Target, HPr family phosphocarrier protein from Ectobacillus (possibly one domain of it): MRVWETTLQKEWTLRYCQELVAELGLYEADFLLKTKDKTINMKSLLGLCSLLLQEGESVTICVFGDDEEEALHAVKQLFHTNQPS
Starting design, a nanobody: QVQLVESGGGLVQPGGSLRLSCAASGFISTLYLRNWYRQVPGQGLEWVTSISGLGNIAYADSVKGRFTVSRDNPKSTVSLQMNSLKPEDTGVYYCMAKQQLGRITRHWGQGTQVTVSS

Predicted starting complex, target first:
């Protein structure tokens, strides 16, 4: 299992959530996003869209599976490149 | 059967550059994730970079900013441009591709040696 702590940068659009689900689905690993009071399956579109209400919150991303290293770096890149606009 | 062939390895001085290529042949229409790994002497297999069929690219922290992966779809080739090479980059570089045919399988090349030494 790999763990990454980060901060939600801004409100996510529906399109960004769709792109995340499509890309993360290419990995065998599971992705959980944990907040103060929720745990979200990042391969779930409905779960991801709920994050639009928590901009600026510190979150923990847990990645586990046979390709968990690759998967972690993929999600980091997706957070970095799908930016604030 | 899918076959992957790496090329472009060699001996280079620290600070130098090499470009590796991985050509895929066979039943390639179902390949969806292309990867580079390396076997560093005395260590296990280390992930280097991935490029997805959707265009997302990720790098290991140790190579980010120095290595660039690219894809040439008409030639079914993935390339790795390695700049600012360090002795710790020495190893056997393998490409790997994931294939979906009812189940996920992994295909590995035979590897190409990269040696960074004065």
């Amino acid at each position: 299992m790999r763990v990454w702590e980060t901060t939600l940068q801004k409100e996510w659009t529906l399109r960004y959530c769709q792109e995340l689900v499509a890309e993360l689905g290419l990995y065998e690993a599971d992705f959980l996003l944990k907040t103060k009071d929720k745990t979200i399956n990042m391969k779930s579109l409905l779960g991801l869209c709920s994050l639009l209400l928590q901009e600026g919150e510190s979150v923990t991303i847990c990645v586990f599976g046979d390709d968990e290293e690759e998967a972690l770096h993929a999600v980091k890149q997706l957070f970095h490149t799908n930016q604030p606009s | 059967q899918v076959q992957l062939v790496e090329s472009g390895g060699g001996l280079v001085q620290p600070g130098g550059s090499l470009r590796l290529s991985c050509a895929a042949s066979g039943f390639i229409s179902t390949l969806y994730l292309r990867n580079w790994y390396r076997q560093v002497p005395g260590q296990g297999l280390e992930w280097v970079t991935s490029i997805s069929g959707l265009g997302n690219i990720a790098y290991a922290d140790s190579v980010k900013g120095r290595f660039t992966v690219s894809r040439d779809n008409p030639k079914s080739t993935v390339s790795l441009q390695m700049n600012s090479l360090k002795p710790e980059d020495t190893g056997v570089y393998y490409c790997m591709a994931k294939q979906q045919l009812g189940r996920i399988t992994r295909h590995w090349g035979q590897g190409t040696q990269v040696t960074v030494s004065s």

Everything below, structures and binding effects alike, comes from computation; none of these proteins was made or tested in a laboratory.

### Trial 1: K98->E

K98, counting straight along the chain, sits in the nanobody's CDR3. In the starting design its positive side chain formed salt bridges with two acidic target residues, E28 and D67. The substitution put a negative side chain in its place.

The variant was predicted to bind much worse, so the working design kept K98. The model did not settle on a trustworthy placement for the variant, and its new contacts cannot be read. The likely reason is charge: a glutamate facing E28 and D67 would swap two attractions for repulsion.

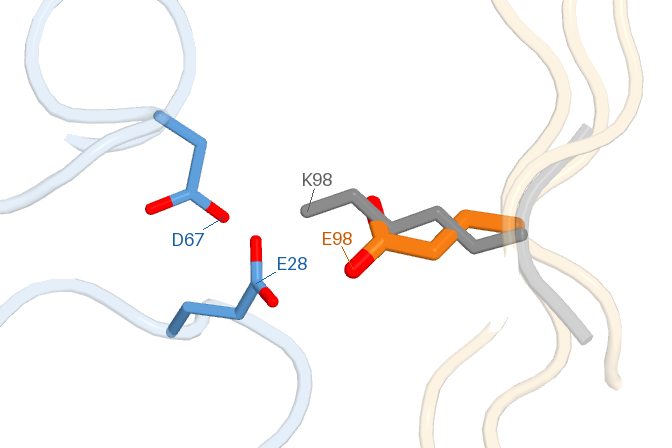
K98->E, laid onto the earlier design's pose, near the target's E28 and D67, with the old side chain in gray, the new one in orange and the target's residues in blue. Here and below, any dashes link polar atoms that lie close in one sampled model; the text follows the consensus of the predictions, so the two can differ.

### Trial 2: L33->F

L33 lies in CDR1, where its nonpolar side chain rested against the target's Y27. Phenylalanine is also nonpolar, but it is bulkier and carries an aromatic ring.

This substitution was computed to be unfavorable, and L33 stayed. Again the model gave no reliable placement, so there are no new contacts to compare. Since both side chains are greasy, polarity is unlikely to be the problem; the extra bulk may simply have fitted poorly beside Y27.

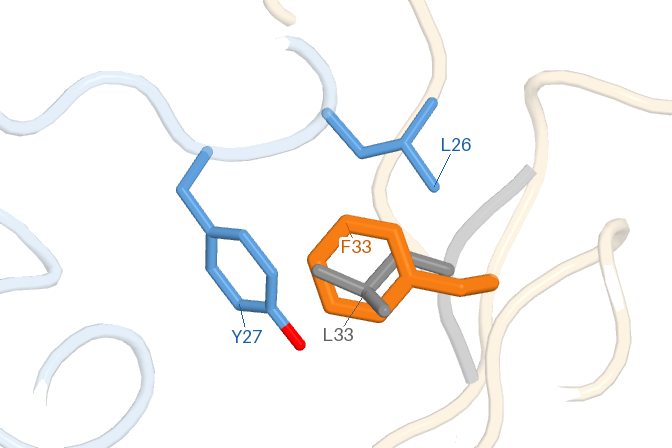
L33->F, laid onto the earlier design's pose, with the target's L26 and Y27.

### Trial 3: L54->Y

L54 is in CDR2, and its side chain packed against the target's A22 and E23. Tyrosine is larger and aromatic, with a hydroxyl group at its tip.

The variant was predicted to bind better than the starting design and became the working design. Y54 kept the contacts with A22 and E23 and added one with L26. The larger side chain probably covered more of this partly nonpolar helix surface, while its hydroxyl could tolerate the polar surroundings near E23.

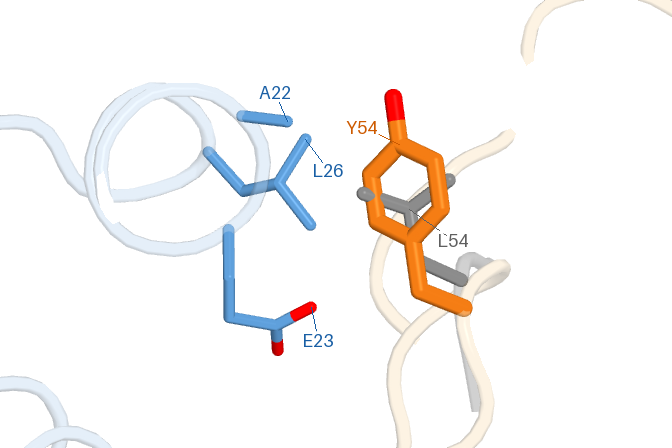
L54->Y with the target's A22, E23 and L26.

### Trial 4: Y54->W

The same CDR2 position was changed again, this time from tyrosine to tryptophan, which is aromatic too but larger still. Y54 had been touching A22, E23 and L26 on the target.

The substitution was predicted to diminish binding, and Y54 was retained. W54 held on to E23 alone. Elsewhere, the binder's L33 and I104 moved onto L26, and K98 made an H-bond to the backbone of L26 but lost its salt bridge with E28. I104 also left E28, and N56 left E23. Tryptophan's size may have been too much for this spot, forcing the neighboring contacts to rearrange.

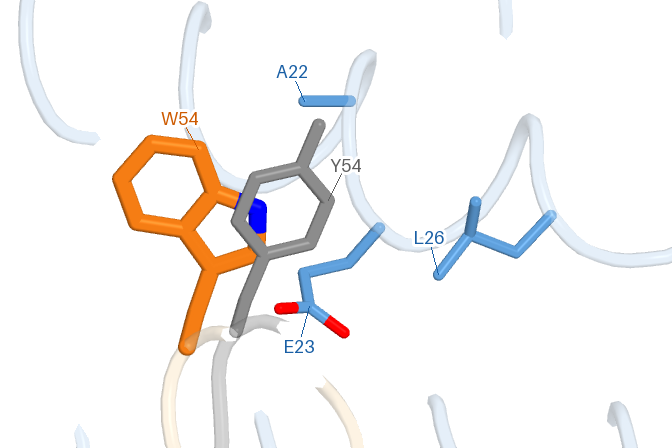
Y54->W with the target's A22, E23 and L26.

### Trial 5: R106->K

R106, in CDR3, formed a salt bridge with the target's E28, the same acid that K98 engaged. Lysine keeps the positive charge on a slimmer side chain.

This variant was predicted to boost binding, and K106 entered the working design. The salt bridge with E28 survived the exchange. Around it, the binder's Q100 gained an H-bond to the backbone of G25 and I104 gained packing on Y27, while Y32 lost L26 and N56 lost E23. Keeping the charge fits the good result, but the mixed gains and losses do not show why lysine should surpass arginine.

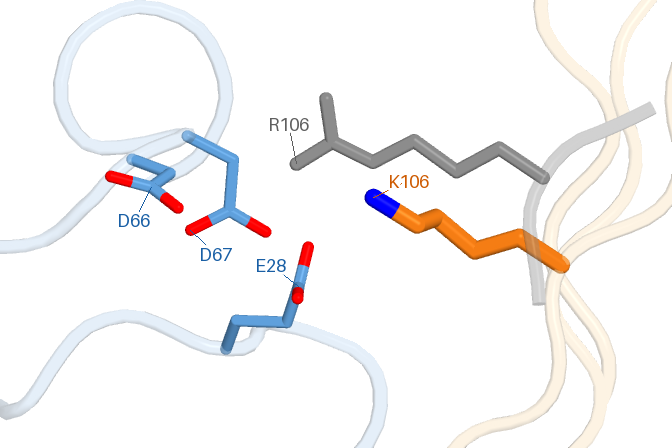
R106->K with the target's E28, D66 and D67.

### Trial 6: L31->Y + N56->W + Y59->S

Three substitutions were made together. In CDR1, L31 only grazed the target's A22 and L26. In CDR2, N56 made an H-bond to the backbone of A74 and packed on Q77 and L78, while Y59 lightly brushed H73.

The combination was computed to be unfavorable, so none of the three was carried forward. Y31 had no lasting target contact. W56 kept A74 and Q77 as packing partners and made an H-bond to E23, but lost L78 and the H-bond to the backbone of A74. S59 gained a backbone H-bond to H73. Meanwhile K98 gave up its salt bridges with E28 and D67 for contacts with L26, and S52 lost its H-bond to E23. Losing those charge pairs is a plausible reason for the decline, though the blame cannot be divided among the three.

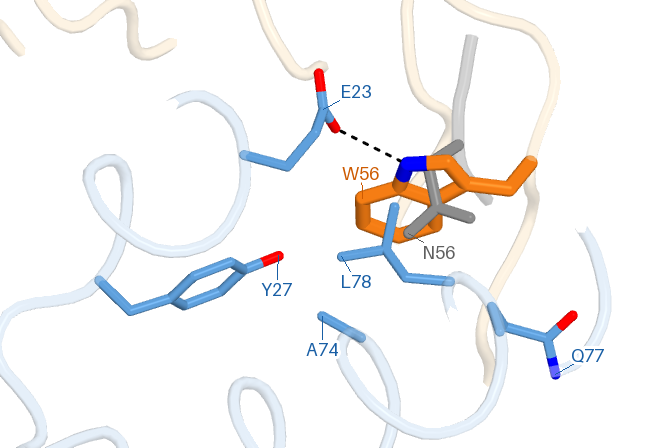
N56->W, from the triple variant, with the target's E23, Y27, A74, Q77 and L78.

### Trial 7: Y54->L + N56->I + K98->R

This variant changed two CDR2 residues and one in CDR3. Y54 was now packing on E23 alone; N56 held the backbone of A74 through an H-bond and rested on Q77 and L78; K98 bridged E28 and D67.

Together the substitutions were predicted to bind worse, and the working design was left alone. L54 still touched E23, and I56 packed on E23, Q77 and L78 but no longer had the H-bond to A74. R98 kept D67 and reached E70 instead of E28. Isoleucine's nonpolar side chain cannot make the H-bond that asparagine made, which may have contributed, but the trial does not separate the three effects.

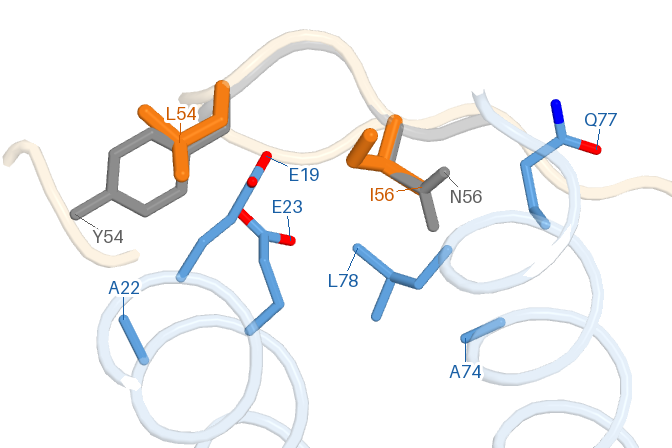
Y54->L and N56->I, from the triple variant, with the target's E19, A22, E23, A74, Q77 and L78.

### Trial 8: I57->Y

I57, also in CDR2, came close to the target's Q77 without making much of a contact. Tyrosine offered a larger, aromatic side chain at the same position.

By itself, this substitution was predicted to diminish binding, and I57 remained. Y57 did pack more fully on Q77, so the local contact improved while the overall prediction fell. The contacts do not explain that mismatch.

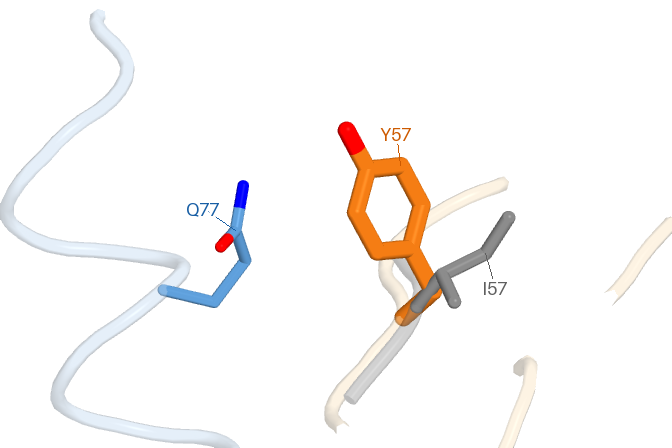
I57->Y with the target's Q77.

### Trial 9: L33->Q

Position 33 in CDR1 came up again. In the working design L33 packed on both L26 and Y27 of the target, and glutamine replaced that nonpolar side chain with a polar one.

The variant was predicted to bind much worse, and leucine was kept. Q33 still lay against L26 and made an H-bond to Y27. However, K98 lost its salt bridge with E28 and turned to L26, while N56 and Q100 lost their H-bonds to the backbones of A74 and G25. A polar side chain was probably a poor match for the nonpolar surface of L26, and one new H-bond did not make up for the wider losses.

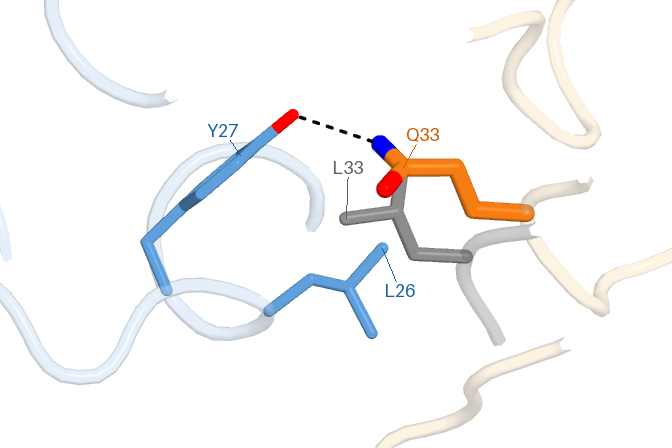
L33->Q with the target's L26 and Y27.

### Trial 10: N56->S

Here N56 was changed alone. Its side chain made an H-bond to the backbone of A74 and packed on Q77 and L78; serine is polar as well, but considerably smaller.

The substitution was predicted to bind much worse, so the working design kept N56. S56 had only glancing contact with E23 and L78, and both the H-bond to A74 and the packing on Q77 were gone. Serine was probably too small to span the contacts that asparagine had held.

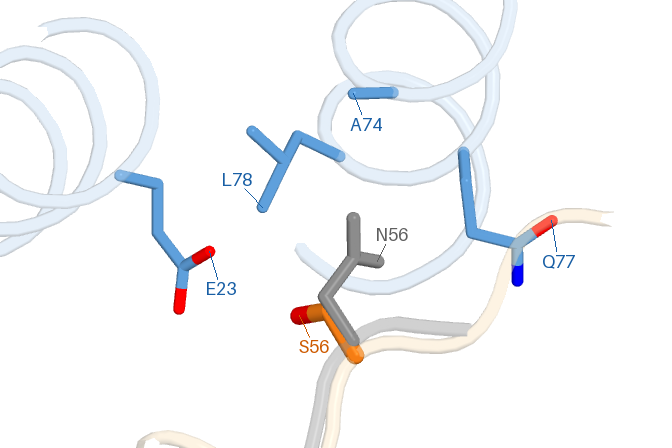
N56->S with the target's E23, A74, Q77 and L78.

### Trial 11: Y54->T

At position 54 in CDR2, the tyrosine packing on the target's E23 was replaced by threonine, which keeps a hydroxyl group but has no ring and much less bulk.

The variant was computed to be unfavorable, and Y54 stayed in place. T54 made an H-bond to E23 where the tyrosine had packed. Losing the broad aromatic surface probably cost more than that polar contact returned.

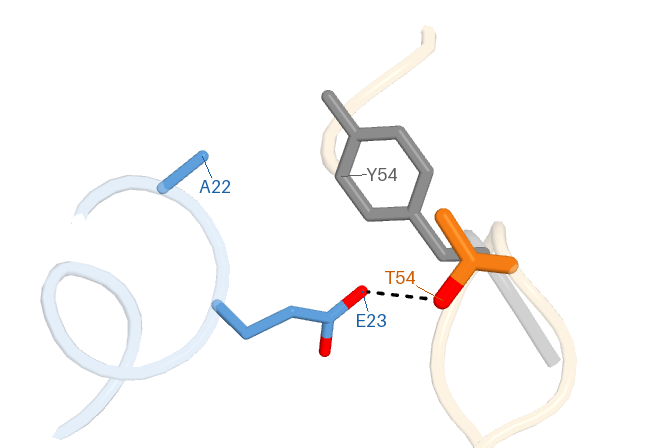
Y54->T with the target's A22 and E23.

### Trial 12: L31->N + R34->M + I57->Y

This variant combined two CDR1 substitutions with one in CDR2. L31 skimmed A22 and L26, R34 had no steady target contact, and I57 barely met Q77.

The combination was predicted to bind better, and all three substitutions joined the working design. N31 still skimmed L26, M34 remained out of contact, and Y57 packed on Q77. N56 gained a backbone H-bond to E23 and packing on the same residue, and K98 added packing on E28; Y37 lost its packing on E70, and I104 lost Y27. I57->Y alone had been unfavorable, so the gain depended on at least one of its companions, but which one is unknown. The firmer hold on E23 may be part of the reason.

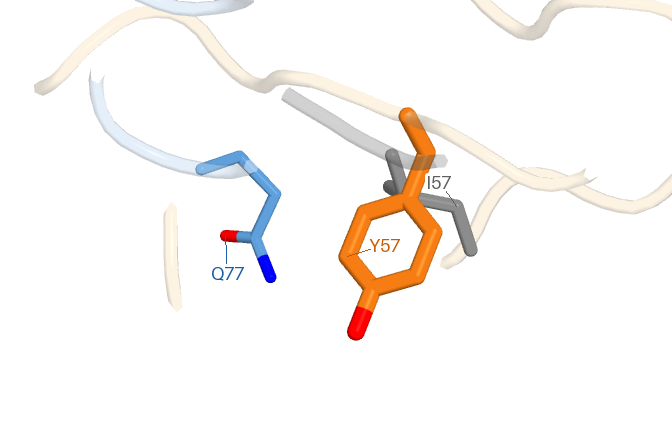
I57->Y, from the triple variant, with the target's Q77.

### Trial 13: S52->R

S52 is a small CDR2 residue that made an H-bond to the target's E23. Arginine is far larger and positively charged.

The substitution was predicted to bind much worse, and S52 was kept. The model gave no dependable placement, so its contacts cannot explain the result. A positive charge near E23 might have been expected to help; the side chain's size is the likelier difficulty.

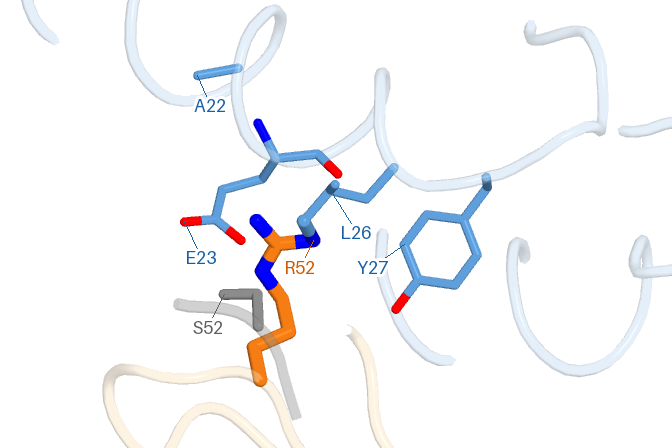
S52->R with the target's A22, E23, L26 and Y27.

### Trial 14: N56->D

N56 now made a backbone H-bond to E23 and a side-chain H-bond to the backbone of A74, and it packed on E23, Q77 and L78. Aspartate is nearly the same size but negatively charged.

The variant was predicted to bind much worse, leaving N56 in the working design. No trustworthy placement emerged. With size almost unchanged, the added negative charge beside the acidic E23 is the probable cause.

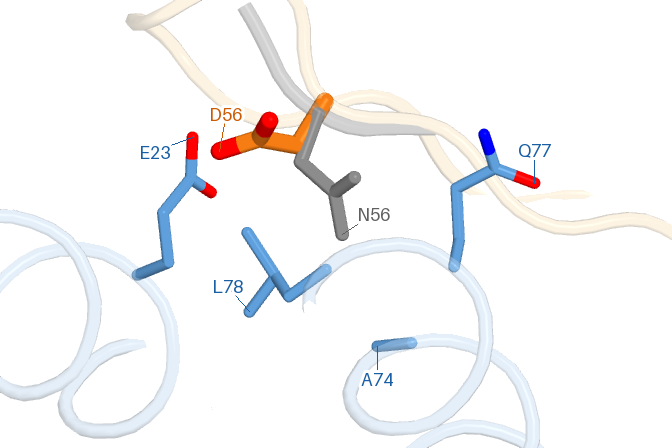
N56->D, laid onto the earlier design's pose, with the target's E23, A74, Q77 and L78.

### Trial 15: Y59->F

Y59, near the end of CDR2, lightly brushed the target's H73. Phenylalanine keeps the ring and removes only the hydroxyl group.

Predicted binding was essentially unchanged, and the working design kept Y59. F59 brushed H73 just as lightly, which suggests that the hydroxyl contributed little here.

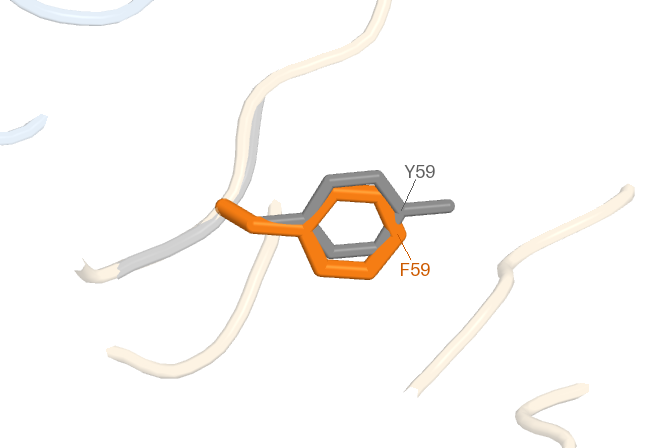
Y59->F, with no target residue close enough to be drawn.

### Trial 16: K106->H

K106 in CDR3 held E28 through a salt bridge. Histidine is shorter, contains a ring and is mostly uncharged at neutral pH.

This substitution was predicted to diminish binding, so K106 stayed. H106 made an H-bond to E28 in place of the salt bridge. I104 gained packing on Y27, but N56 no longer packed on E23, nor K98 on E28. The weaker positive charge probably made a poorer partner for the acid.

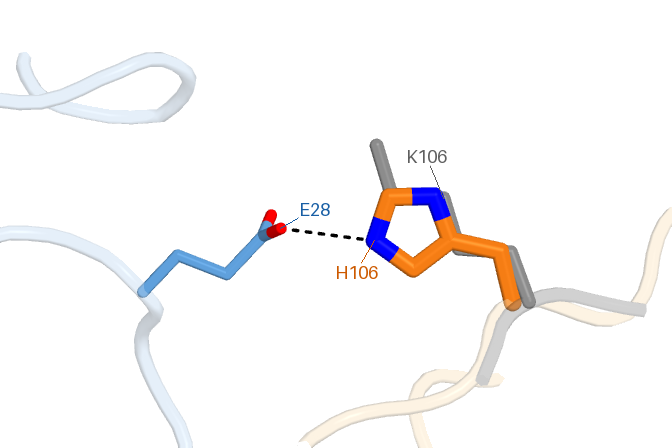
K106->H with the target's E28.

### The best design

The best design overall was the variant from trial 12, which carries L31->N, R34->M, L54->Y, I57->Y and R106->K. It was predicted to bind much better than the starting design.

Final design: QVQLVESGGGLVQPGGSLRLSCAASGFISTNYLMNWYRQVPGQGLEWVTSISGYGNYAYADSVKGRFTVSRDNPKSTVSLQMNSLKPEDTGVYYCMAKQQLGRITKHWGQGTQVTVSS

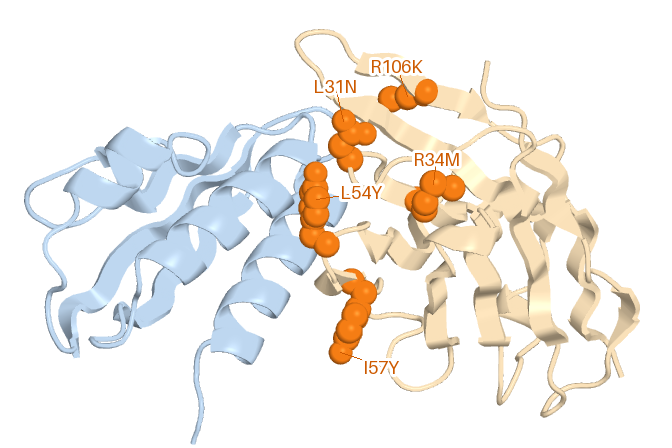
The whole final complex, with the target in pale blue, the binder in pale orange and the side chains that differ from the start shown as orange spheres.

### What this target wants from a binder

The predictions favor positive charge in CDR3 facing the target's acids. Lysine at 98 met E28 and D67, and reversing its charge was strongly unfavorable; arginine there was tried only alongside other changes. At 106, lysine was preferred to arginine, and histidine was worse than lysine.

In CDR2, they favor tyrosine at 54, against A22, E23 and L26. Tryptophan and threonine both did worse, as did the original leucine. Position 56 calls for asparagine, which combines an H-bond to the backbone of A74 with packing on Q77 and L78. Serine and aspartate were much worse, and tryptophan and isoleucine appeared only in unfavorable combinations. Near E23, position 52 is best left as a small serine rather than a bulky arginine.

In CDR1, leucine at 33 suits L26 and Y27 better than bulkier phenylalanine or polar glutamine. Tyrosine at 57 remains uncertain, since it failed alone and succeeded only with L31->N and R34->M. Position 59 tolerates losing its hydroxyl. W47, which packs on E69, E70 and H73, was never varied, so its importance is untested.

The main things to avoid are negative charge near E23, E28 and D67, polar replacements at 33, and side chains too small to fill positions 54 and 56.